# Reading a minibinder interface on THEM4

The surface that this minibinder covered on the acyl-coenzyme A thioesterase THEM4 was a face of β-strands, bordered by arginine-bearing loops and a short stretch of helix. The 69-residue binder met it mainly with its first helix and first strand.

Target sequence: MSDGTAGTRTRTVTWGDFREGVAAAKSLSGLEYLRAIVRGEVPGAPIAALMGFAPVEVSEGRAVFVVEPAEYHYNPIGTVHGGLAATLLDSALGCAVHSTLPVGAGYTTLELHVNMVRAISQDTGKLTCTGEVIHVGGRVATAQARLTDADGKLYAHGTTTCMVFRPPGPGGRE

Starting binder: GPDVLSEADLQYFRDAYREAAEHIRRERSGLTPKTLRLASVFIYFADGDTYEVTIEYADGEVTATGRRV

Predicted structure:
């Protein structure tokens, strides 16, 4: 019997080199870049590979991620760790903002606010996280996101505040 | 290009970060310049080069540096 590890779980994860993503982003609008990730043409975020979630749809001001909850998402007492929901929300929120930005523009997250509404387990099934911008100004953007199942039940929701920065014009910022 | 970001770019980032930090302070009761602390690192493309920007809001002040990577 080679089953000395019957209680042990194993999962193999691979991810692309983030530097390829940085290089690609240099010449793409936010929307073009995110769509390239969805199509598998550019590596996605390593944390998405590690946690097993992926973007499936991006349009201007909107980003959709999916995950299948599994045992390896569990906290030590047998429910999905709130950190999975928080990471999905952060990803959808940031990508919704990013999808509105032109080539050379970027953003960084300053605040992530998350409300946990309903417990998640491996029996919950596929979850969808949808992020949508609320407002994108010259320097500040806000967005909201919801994590729902196939029946539309709400599991978590959140908001973000991001700094947005834009490239200078051809002659500089003047 | 240059090994460090121009002062014009750094001032732009400090102004933008301050504006975003002040937005958060207005939306969250109980936050003051002394109690709100923020820090970010991000990538910025300028003049065909890639820069890593490090920026912090602390004690009501914003500091920023940017180096070519």
């Amino acid at each position: 019997m080679s089953d000395g590890t019957a209680g042990t779980r194993t999962r193999t994860v691979t991810w692309g080199d983030f530097r390829e993503g940085v290089a690609a982003a240099k010449s793409l609008s936010g929307l073009e870049y995110l769509r390239a990730i969805v199509r598998g043409e550019v590596p996605g975020a390593p944390i998405a590979a590690l946690m097993g979630f992926a973007p499936v749809e991006v349009s201007e001001g909107r980003a959709v991620f999916v995950v299948e909850p599994a045992e390896y998402h569990y906290n030590p007492i047998g429910t999905v760790h709130g950190g999975l929901a928080a990471t999905l929300l952060d990803s959808a929120l940031g990508c919704a903002v990013h999808s509105t930005l032109p080539v050379g523009a970027g953003y960084t997250t300053l605040e992530l606010h998350v409300n946990m509404v309903r417990a998640i387990s491996q029996d919950t099934g596929k979850l969808t996280c949808t992020g949508e911008v609320i407002h994108v100004g010259g320097r500040v953007a806000t967005a909201q996101a919801r994590l729902t199942d196939a029946d539309g039940k709400l599991y978590a929701h959140g908001t973000t505040t991001c700094m947005v920065f834009r490239p200078p014009g051809p002659g500089g910022r003047e | 290009g240059p090994d460090v970001l121009s002062e014009a770019d750094l001032q732009y980032f400090r102004d933008a970060y301050r504006e975003a930090a002040e937005h958060i302070r207005r939306e969250r009761s109980g936050l003051t310049p002394k109690t709100l602390r923020l820090a970010s690192v991000f990538i910025y493309f300028a003049d065909g080069d890639t820069y890593e920007v490090t920026i912090e809001y602390a004690d009501g002040e914003v500091t920023a540096t940017g180096r070519r990577v």

Nothing was tested at the bench: all structures and effects on binding came from computation. Each variant was made from the best design so far and compared with it, and every mutation was in the binder.

## The binder's first strand

The complex bearing Ser40Asn was predicted to be tighter than the starting one. Binder Ser40 had simply rested against target Thr108. Asparagine kept that packing and added hydrogen bonds to Thr108 and to the backbone of target Thr109. Its longer amide side chain probably reached polar groups that serine could not. This variant became the best design so far.

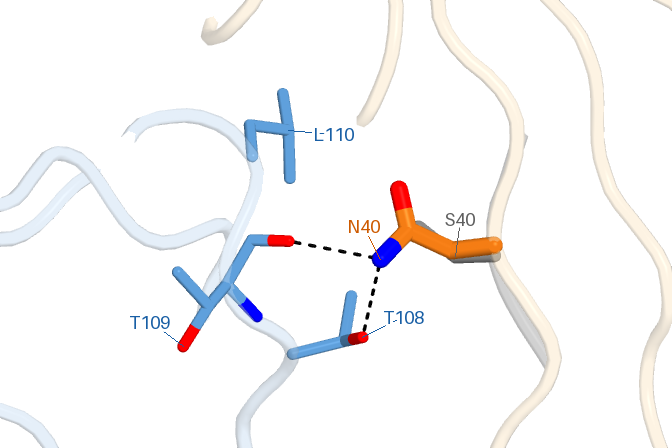
Ser40Asn beside target Thr108, Thr109 and Leu110, with the old side chain in gray, the new one in orange and target residues in blue. Dashes in these pictures mark polar contacts in a single prediction; the description keeps to bonds found in a majority of the models.

## The helix and the target's sheet

With Ala20Met, binding was expected to weaken sharply. Binder Ala20 sat in the helix against target Met163, and with methionine there the complex could not be modelled reliably. A likely reason was that the helix lay too close to the target to admit a long side chain, even a hydrophobic one.

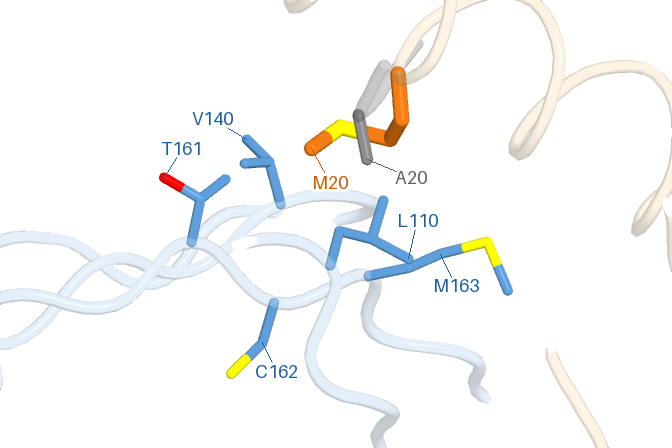
Ala20Met among target Leu110, Val140, Thr161 and Met163.

With Phe13Tyr, the modelled binder held the target much less firmly. Either ring packed against target Phe165, and binder His23 even gained a contact with target Thr161, so the contacts did not explain the loss. One possibility was that the added hydroxyl entered a nonpolar space with no hydrogen-bonding partner.

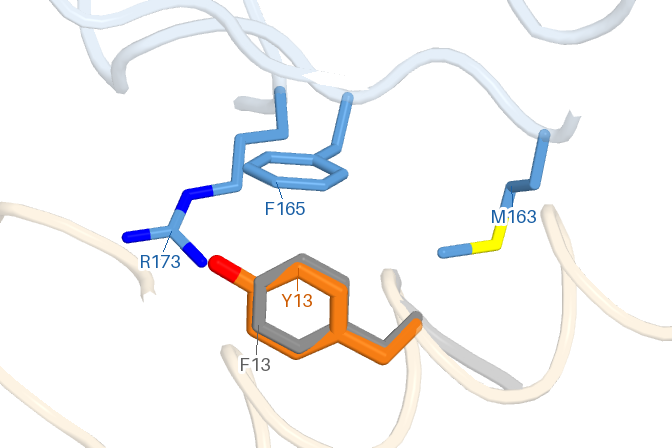
Phe13Tyr near target Met163, Phe165 and Arg173.

Predicted affinity decreased following Glu19Tyr. Binder Glu19, further along the helix, lay against target Arg139 and Val140 and formed a salt bridge with the arginine. Tyrosine preserved the packing but had no negative charge to offer, which suggested that the ion pair was the valuable part.

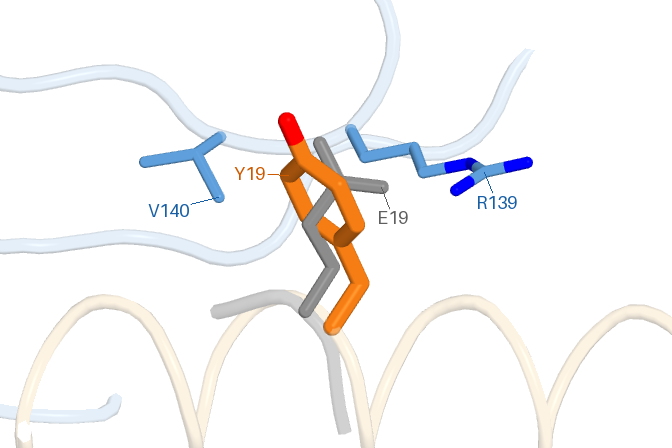
Glu19Tyr beside target Arg139 and Val140.

## Around the rim of the site

The Phe45Leu variant was predicted to lose a great deal of affinity. From the binder's first strand, Phe45 reached the target's helix and covered Val22, Ala25 and Lys26. Leucine still met Ala25 and Lys26 but fell short of Val22. Hydrophobic character alone was apparently not enough, and the patch seemed to need the breadth of the ring.

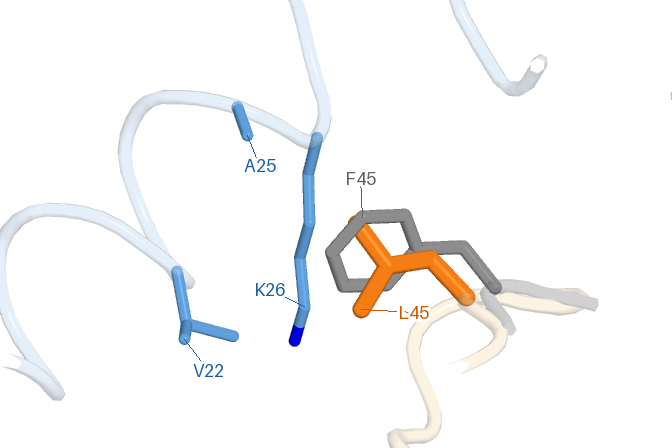
Phe45Leu against target Val22, Ala25 and Lys26.

The complex bearing Ala8Val was likely looser than that of the best design so far. Ala8, early in the binder's helix, had no lasting contact with the target. Valine only grazed target Arg173, while binder His23 picked up target Thr161. These changes offered no clear explanation, although β-branched valine generally suits a helix less well than alanine does.

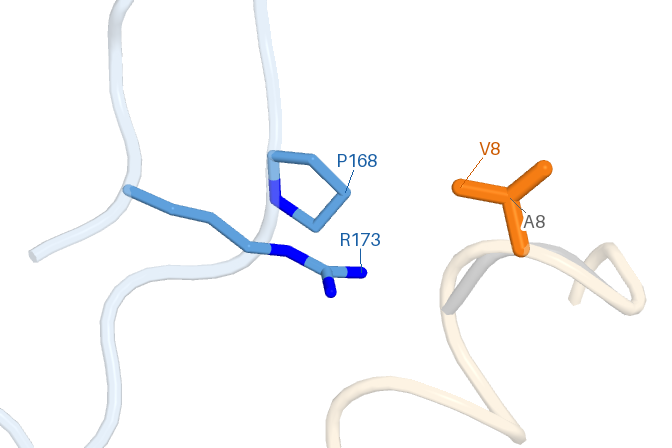
Ala8Val near target Pro168 and Arg173.

With Val41Asn, binding was expected to stay about level. Both side chains at this binder strand position only brushed target Thr108, so the exchange probably mattered little to the interface. The same amide that had found partners at position 40 found none on the target one residue along, as might be expected where successive side chains point to opposite faces of a strand. The mutation was not kept.

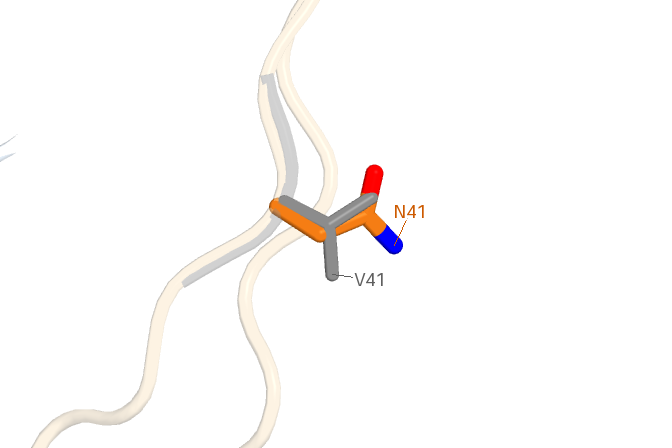
Val41Asn, with no target residue near enough to be drawn.

With Arg28Tyr, the binder was predicted to hold the target less firmly. Arg28, in the loop after the binder's helix, formed a salt bridge with target Glu111 and leaned on target His113. Tyrosine hydrogen-bonded to both and packed against Glu111, and binder His23 again gained target Thr161. Neutral hydrogen bonds apparently could not replace the charge pairing, much as packing had not sufficed at position 19.

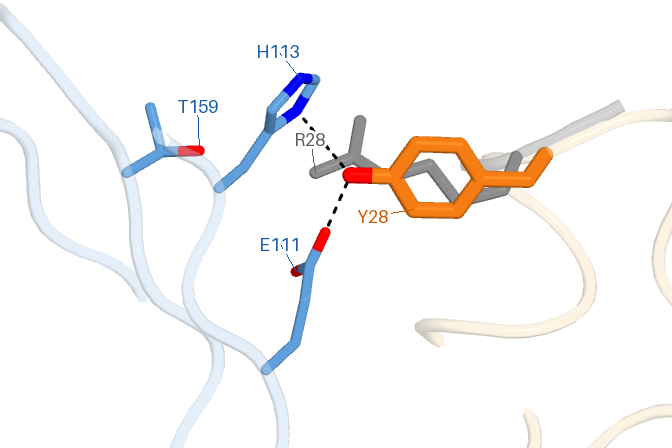
Arg28Tyr near target Glu111, His113 and Thr159.

Computed affinity fell steeply following Ala8Gln + Ala16Glu. Binder position 8 remained without a stable target contact. In the middle of the helix, Ala16 had nestled against target Arg139 and Met163. Glutamate there formed a salt bridge with Arg139 but gave up Met163, while binder Glu19 lost both its own bridge to Arg139 and its packing on target Val140. The new glutamate seemed to displace an existing partner, though neither mutation was tried alone.

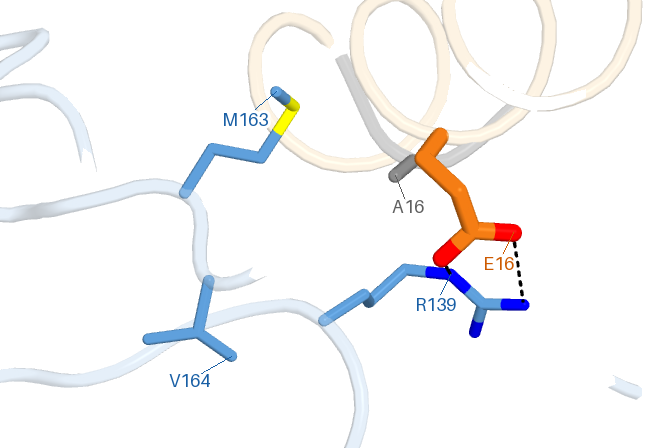
Ala16Glu near target Arg139, Met163 and Val164.

## The central patch and the fold behind it

The His23Phe + Ala64Val variant was predicted to gain affinity. Late in the binder's helix, His23 had packed on target Val140 and Thr142, and phenylalanine extended that coverage to Thr161. A nonpolar ring plausibly suited the methyl groups of these residues better than imidazole did.

Position 64, in the binder's third strand, made no persistent target contact before or after, but might have acted through the fold, so the credit could not be divided. Nor was reaching Thr161 sufficient in itself, since His23 had done so in variants predicted to be weaker. Both mutations joined Asn40 in the new best design so far.

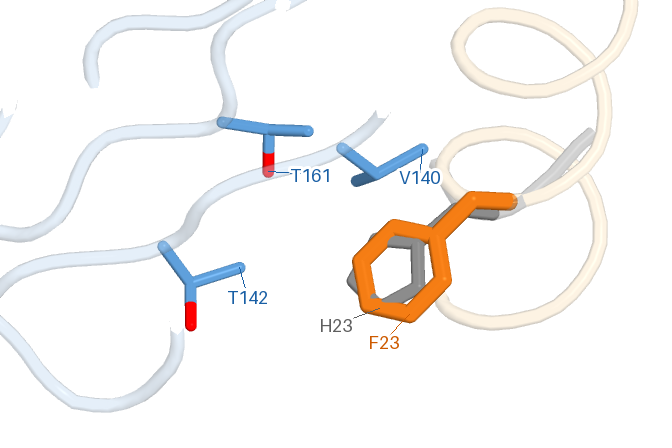
His23Phe over target Val140, Thr142 and Thr161.

The complex bearing Phe42Tyr was likely far looser than that of the best design so far. Binder Phe42 projected from the first strand onto target Thr108, Met163 and Phe165, whereas the tyrosine variant had no dependable modelled placement. As at position 13, a hydroxyl on a ring beside Phe165 may have been crowded or buried without a partner.

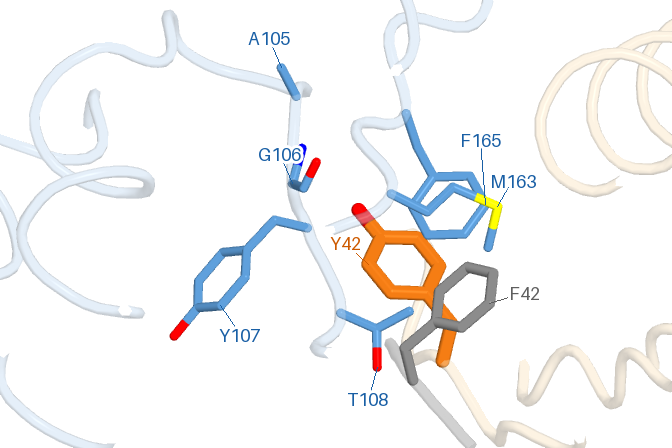
Phe42Tyr near target Thr108, Met163 and Phe165.

With Ala39Ser, binding was expected to drop greatly. Ala39, in the binder's first strand, had no regular contact with the target, yet the serine variant could not be positioned with confidence. The contacts gave no reason for this. Perhaps the polar group unsettled the binder's own packing and thus the strand that carried Leu38, Asn40 and Phe42.

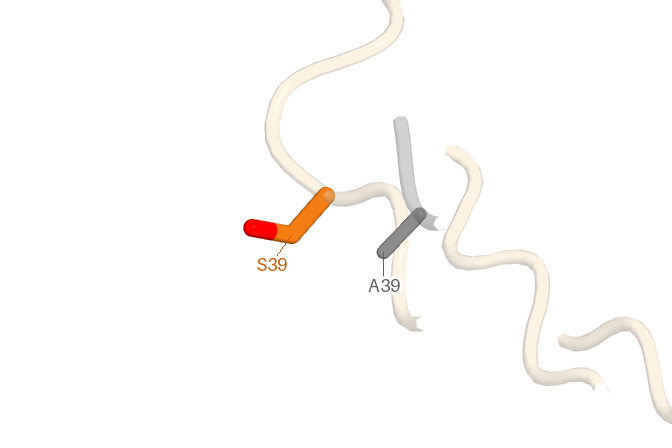
The Ala39Ser variant laid onto the earlier design's pose, with no target residue close enough to draw.

With Tyr17Leu + Arg28Ser, the modelled binder held the target far less firmly. In the helix, leucine still touched target Leu110 and Met163, as tyrosine had. In the loop, serine gave up the salt bridge and scarcely reached target Glu111. Binder Tyr44 also lost its hydrogen bond to target Arg173. Losing the bridge fitted the result of Arg28Tyr, but the smaller side chain at position 17 might have contributed too.

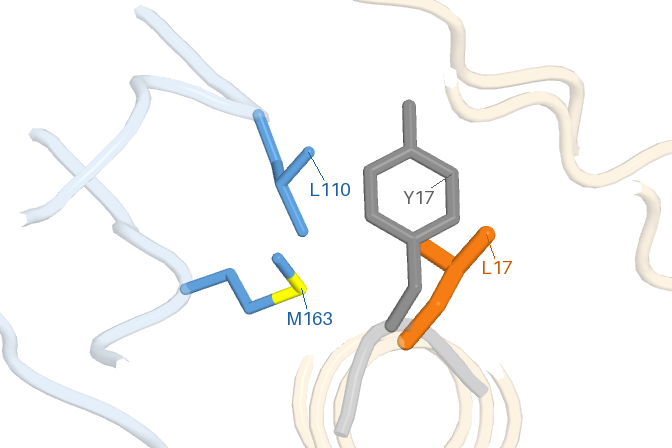
Tyr17Leu against target Leu110 and Met163.

Predicted affinity decreased drastically following Ala20Lys + Tyr44Ala, and no trustworthy complex emerged. Lysine put a long, charged side chain where binder Ala20 had met target Met163, which agreed with the crowding inferred from Ala20Met. Alanine at strand position 44 removed a ring that had packed on target Phe165 and hydrogen-bonded to target Arg173. Either change could have been damaging.

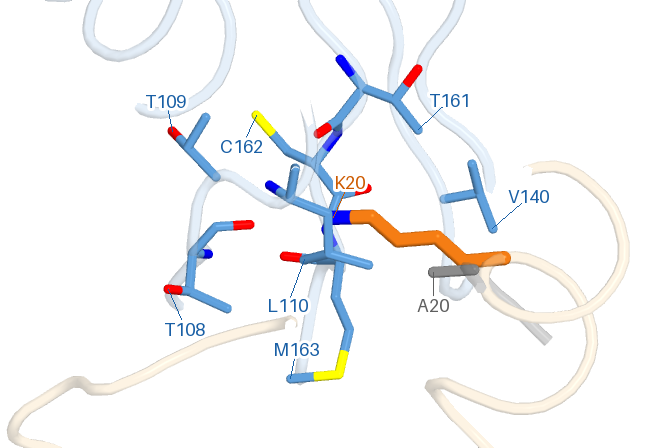
The Ala20Lys variant laid onto the earlier design's pose, near target Leu110, Val140, Thr161 and Met163.

The Phe23Gln + Ile24Thr variant was expected to lose much of its affinity. Binder Phe23 had covered target Val140, Thr142 and Thr161, and its helix neighbour Ile24 had covered Leu110, Glu111 and Thr161. With smaller, more polar residues at both positions, the binder's placement became uncertain. The pair probably stripped this end of the helix of its hydrophobic footing, although their shares could not be separated.

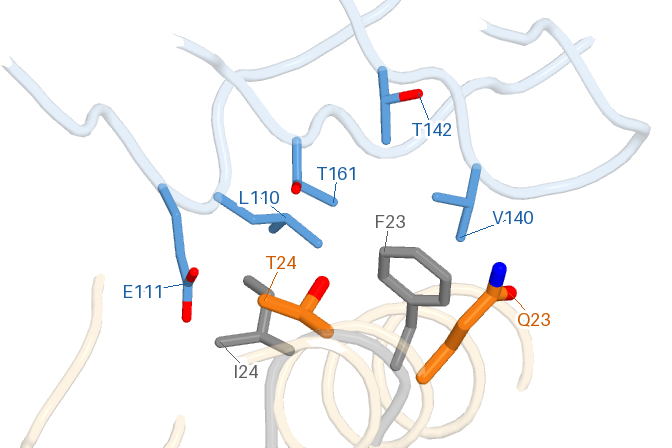
Phe23Gln + Ile24Thr near target Leu110, Glu111, Val140, Thr142 and Thr161.

## The whole interface

The best design overall carried Ser40Asn + His23Phe + Ala64Val. It was predicted to bind far better than the starting design, and its interface was modelled with confidence.

Final binder: GPDVLSEADLQYFRDAYREAAEFIRRERSGLTPKTLRLANVFIYFADGDTYEVTIEYADGEVTVTGRRV

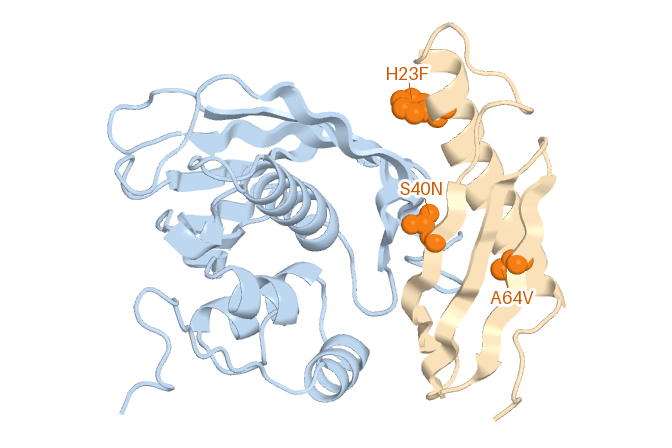
The final complex, with the target in pale blue, the binder in pale orange and the side chains that differ from the start as orange spheres.

For this target, the predictions favored a close-fitting hydrophobic centre. Binder Phe13 and Phe42 met target Phe165, Phe45 spanned the target's helix, and a small alanine at position 20 sat against target Met163. The favored design also had Ala16, Tyr17, Phe23, Ile24 and Tyr44 at the interface and Val64 away from it, though these were only varied in pairs.

Around that centre, the predictions favored specific polar partners: an amide at binder position 40 for target Thr108 and Thr109, a negative charge at 19 for target Arg139, and a positive charge at 28 for target Glu111. They disfavored long side chains at 20, hydroxyls on the rings at 13 and 42, leucine in place of the ring at 45, and trading either salt bridge for a neutral contact. Even binder positions with no steady target contact were not all free to change, and alanine remained the preferred residue at both 8 and 39.